Substitutions in a minibinder against the protein Q56419

The target was the protein with UniProt accession Q56419.

Target sequence: MEGRTLEEVQEEVFKRHGVLVPKKELEDLAKALEEAGLLLTEKVEARLKEEEEKLKRERPMRLAGLSYPEGEREARAFLEAFRASYPGEGEEARVLLMPHLEPSRVPEVYGAALAALEKTPPPERIYLVGVAHRPLKEKAAALPVPFQTPFGPALPDLPALQALDALLPFELFNTPLAFREEHSLELPLFFLKGRFPEARVLPLLVARRSPELGEALKVVLRDFPGLLVLAVDLSHVGPRFGDTPLTRTLAEEARRRDLGFLERLAEGEPEAALAFLGANPTRIDGVEVVASLLPLLRERKGKVLAHRLDLEAPTLSAVGAGTLVL

Starting minibinder: SPIEEAKRLIEEAIRLAQEGREEEALEKLKEAIKILIENGASPEEVAEIAFRAAMELVRRGAPPELIYRLVKEVARAAEEAGASPETVWKIAIEAYDRIREEVG

All structures and binding effects described here are computed predictions, not measurements, and may be mistaken.

1. The first variant combined Y68L in binder helix 4 with W89R in helix 5. Neither aromatic residue had an assignable partner, because the starting design could not be placed reliably on the target. Predicted binding became far stronger, and the variant became the incumbent, the design on which further substitutions were made. L68 rested against target Q162, and R89 against target E215. Removing bulky rings may have let the helices settle onto the surface, although neither substitution could be credited separately.

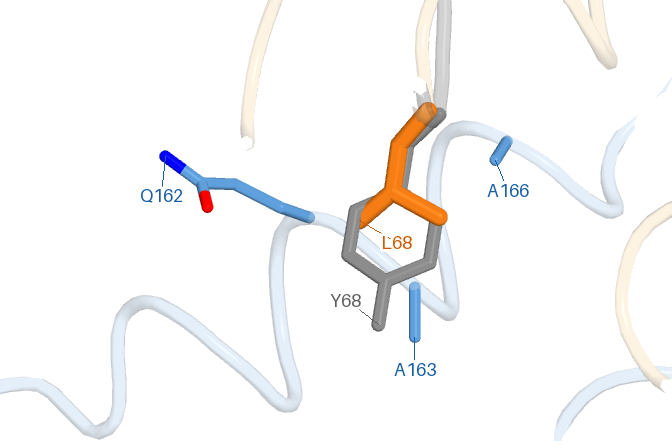
Binder substitution Y68L near target Q162, A163 and A166, with the old side chain gray, the new one orange and target residues blue. Only one of the repeated predictions is pictured each time, with dashes for its possible hydrogen bonds; the discussion ignores those that don't recur across predictions.

2. L68Y and R89W restored the aromatic residues at the positions touching target Q162 and E215, while E86R reversed the charge of a helix 5 residue with no regular partner. The variant ranked far worse and was discarded. The binder again lacked a dependable placement, which suggested that one or both rings fitted poorly, though the charge reversal may have contributed.

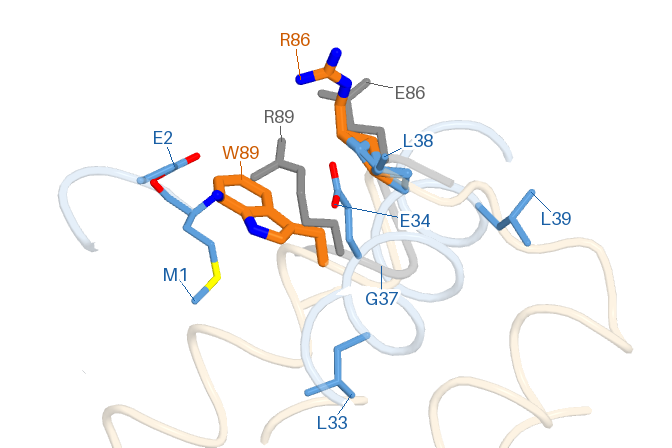
R89W and E86R, with the old binder superimposed on the new pose, near target M1, E2, L33, E34, G37, L38 and L39.

3. V71A shortened a helix 4 side chain that lay against target A166, and R89Q replaced the arginine beside target E215. Predicted binding was weaker, so the incumbent stayed. Q89 formed hydrogen bonds to the backbone of target L167 and E212, and binder P85 and V88 reached target P169. However, neither A71 nor its neighbor K72 retained the packing against target A166. That loss along helix 4 may have outweighed the gains along helix 5.

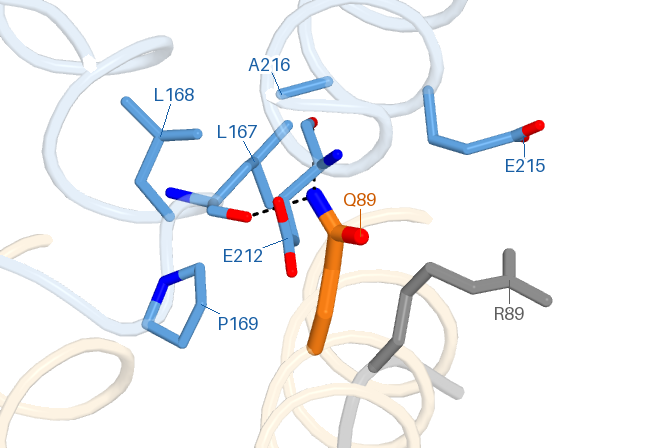
R89Q with target L167, L168, P169, E212, E215 and A216.

4. R89F alone exchanged the arginine touching target E215 for a hydrophobic ring. The predicted effect was strongly negative, and the substitution was dropped. No reliable binding arrangement remained, as in the designs carrying W89. A rigid aromatic side chain seemed ill suited to this partly polar site.

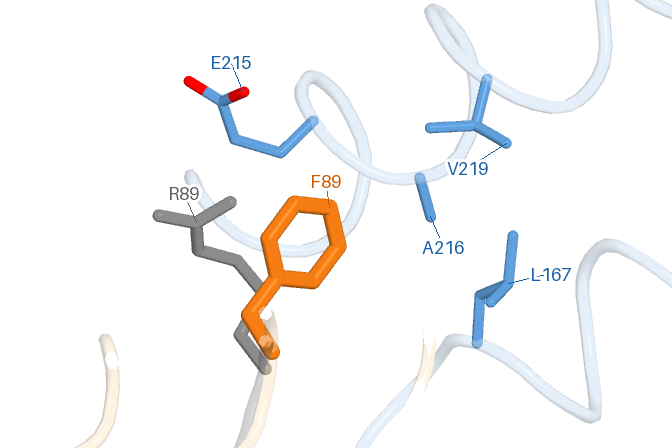
R89F with target L167, E215, A216 and V219.

5. R89Q, at the contact with target E215, was next paired with E86D, which shortened an acidic side chain lacking a stable partner. This variant was predicted to bind far more tightly and became the incumbent. Q89 again hydrogen-bonded to the backbone of target L167 and E212. Binder P85 and V88 closed against target P169, while target A163 gained a contact with binder L68 and lost one with Y96. Glutamine's amide can both donate and accept hydrogen bonds, and its shorter reach may have drawn helix 5 toward the target loop. The contrast with variant 3 pointed to a cost of V71A, a benefit of E86D, or both.

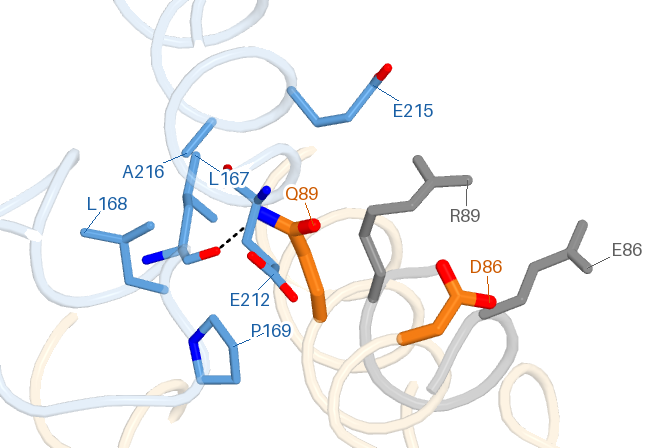
R89Q and E86D with target L167, L168, P169, E212, E215 and A216.

6. Q89L removed the amide bonded to the backbone of target L167 and E212, and D86E lengthened a residue with no lasting contact. The modelled interface deteriorated sharply, and neither change was kept. L89 leaned on target E215 instead. Binder P85, I93 and Y96 lost their packing against target P169, L167 and D223, respectively, although contacts appeared at target E171 and A163. Leucine is close to glutamine in size, so the missing hydrogen bonds were a likely cause, with D86E a possible contributor.

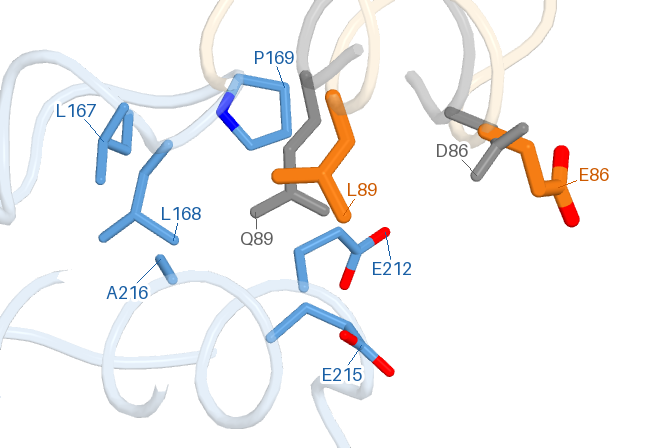
Q89L and D86E with target L167, L168, P169, E212, E215 and A216.

7. V71I, A75G and P85R were introduced together. In the incumbent, V71 grazed target A166, A75 had no consistent partner, and P85 sat against target P169. Predicted binding was essentially unchanged, and the incumbent remained. R85 kept the contact with target P169, hydrogen-bonded to its backbone and formed a salt bridge with target E138, while I71 still only brushed target A166. Binder L68 and I93 lost their packing on target A166 and V219, respectively, which may have offset the polar gains.

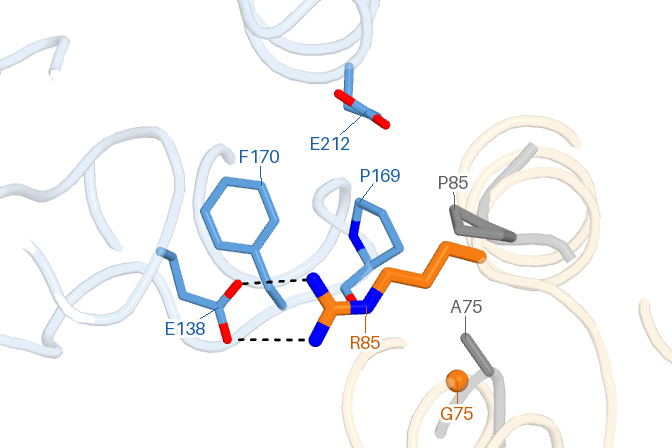
P85R and A75G with target E138, P169, F170 and E212.

8. V88I enlarged a helix 5 side chain resting on target P169, and D86E altered a position without a steady contact. The variant probably ranked worse and was set aside. I88 met the same proline, E86 found no partner, and binder L68 lost contact with target A166. The extra bulk appeared to offer nothing, but its effect could not be separated from that of D86E.

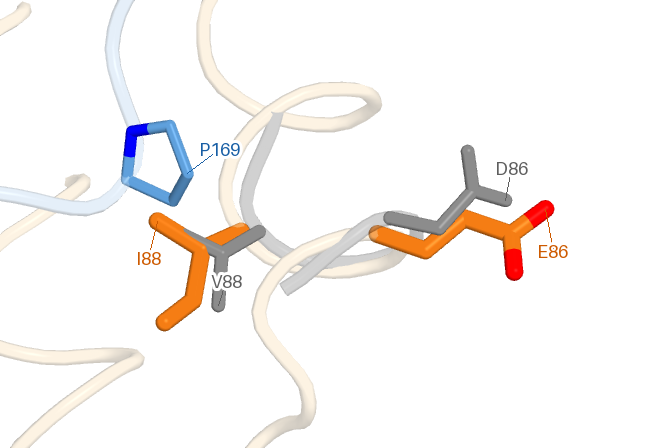
V88I and D86E with target P169.

9. E79K reversed the charge of a helix 4 residue that only skimmed target P169. Predicted binding was stronger, making this the incumbent. K79 donated a hydrogen bond to the backbone of target P169, against which binder Q89 now also packed. Binder E65 gained a backbone hydrogen bond with target Q162, though L68 lost its contact with target A166. Lysine probably suited the site because its ammonium group can engage a backbone carbonyl, which a carboxylate cannot.

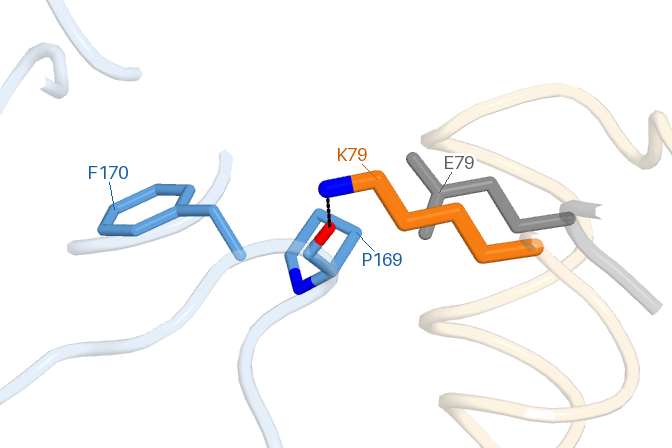
E79K with target P169 and F170.

10. R76N replaced a helix 4 arginine that formed a salt bridge with target E171. The variant ranked about level with the incumbent and was not adopted. N76 hydrogen-bonded to the same glutamate, and binder L68 regained target A166. A neutral donor thus seemed an adequate substitute, perhaps because salt bridges exposed to water often contribute little net energy.

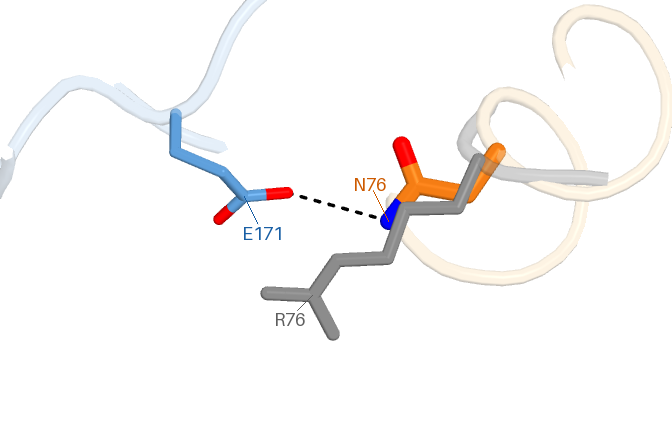
R76N with target E171.

11. I93V trimmed a helix 5 side chain nestled against target L167 and V219. It came with K79E, which removed the lysine bonded to target P169, and D86E, at an aspartate near the similarly charged target E212. The variant was predicted to bind more weakly and was rejected. V93 and E79 made only glancing contacts, E86 had no steady partner, and binder E65 lost its bond to target Q162. Looser hydrophobic packing and lost hydrogen bonds were both plausible causes.

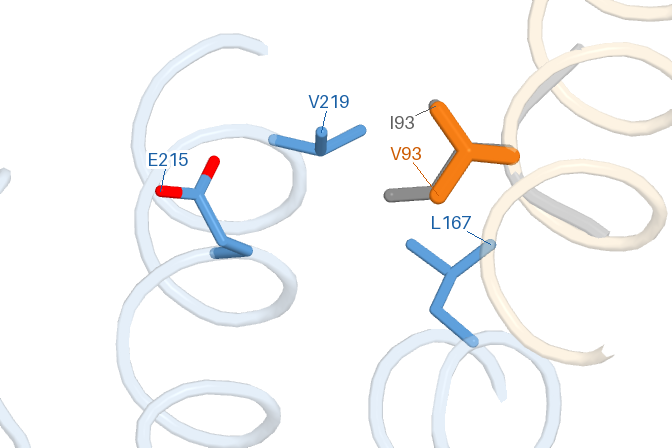
I93V with target L167, E215 and V219.

12. K79E and D86E, at the positions beside target P169 and E212, were repeated with I93L, which reshaped the side chain touching target L167 and V219. The predicted effect was probably negative, and the incumbent stood. L93 preserved both hydrophobic contacts, whereas E79 lacked the backbone hydrogen bond. This cast suspicion on the reversions, without establishing that leucine was as suitable as isoleucine.

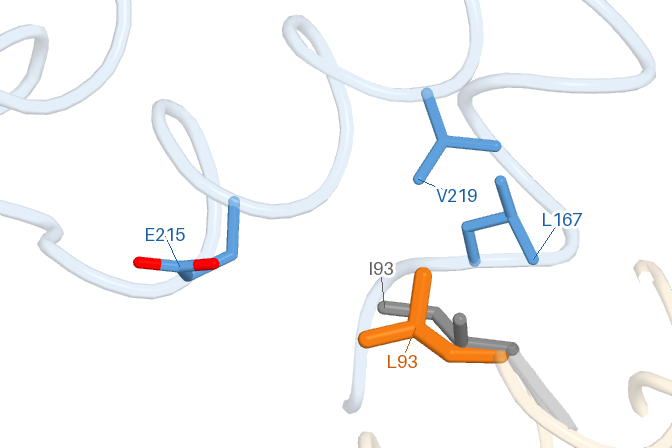
I93L with target L167, E215 and V219.

13. The same K79E and D86E substitutions, beside target P169 and E212, accompanied I99F, at a helix 5 position with no persistent target contact. Predicted binding was far weaker, and the variant was discarded. F99 found no partner either, and the hydrogen bonds to target P169 and Q162 disappeared. Those losses also occurred in variant 11, so the contacts did not explain the larger decline. The ring may have disturbed the binder's own packing.

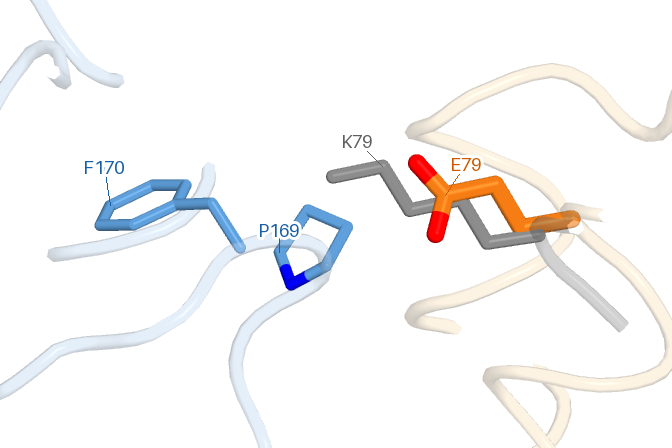
K79E with target P169 and F170.

14. A75G alone removed a helix 4 methyl group that lightly touched target A166. The modelled interface improved, and the variant became the incumbent. G75 had no stable contact of its own, but binder K72, a helical turn away, gained a salt bridge with target E171. Although glycine usually destabilizes helices, it may here have allowed a closer fit. In variant 7, the accompanying substitutions or the absence of K79 could have masked this benefit.

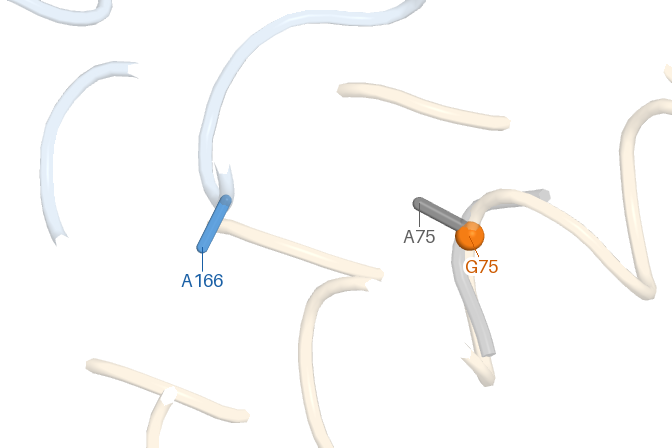
A75G with target A166.

Variant 14 was the best design overall. It carried Y68L, A75G, E79K, E86D and W89Q, had a confidently modelled interface, and was predicted to bind far more tightly than the starting design.

Final sequence: SPIEEAKRLIEEAIRLAQEGREEEALEKLKEAIKILIENGASPEEVAEIAFRAAMELVRRGAPPELILRLVKEVGRAAKEAGASPDTVQKIAIEAYDRIREEVG

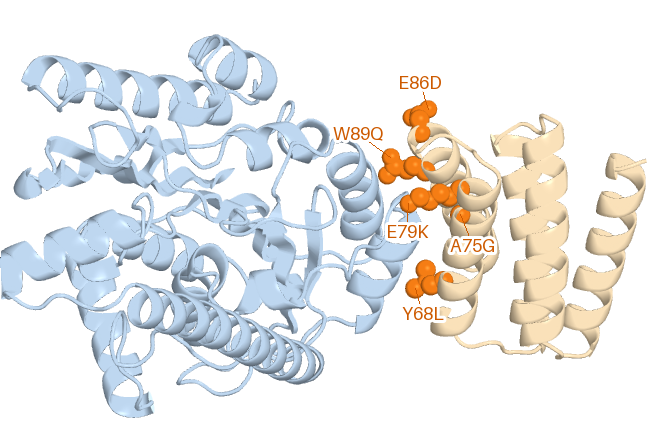
The final complex, with the target pale blue, the binder pale orange and side chains that differ from the start shown as orange spheres.

The predictions favored a pair of binder helices offering hydrogen bonds to the backbone in and around the target's L168 to E171 loop. Glutamine at binder position 89 and lysines at 72 and 79 supplied them. Around these, compact nonpolar side chains fitted the surface: binder L68 against target Q162 and A163, V71 against A166, P85 and V88 against P169, A92 against L167, and I93 against L167 and V219. Binder Y96 also covered target L167 and V219 and hydrogen-bonded to D223. Complementary charges completed the modelled interface, pairing binder K72 with target D165 and E171, R76 with E171, D97 with R222, and R100 with D223. Of these charged positions only 76 was varied, and asparagine served about as well.

The predictions also favored glycine at binder position 75 and designs carrying aspartate at 86, although the latter was never tested alone. They argued most clearly against an aromatic residue at 89. Leucine at 89, smaller side chains at 71 or 93, and phenylalanine at 99 also appeared unfavorable, but each was seen only in combination with other substitutions.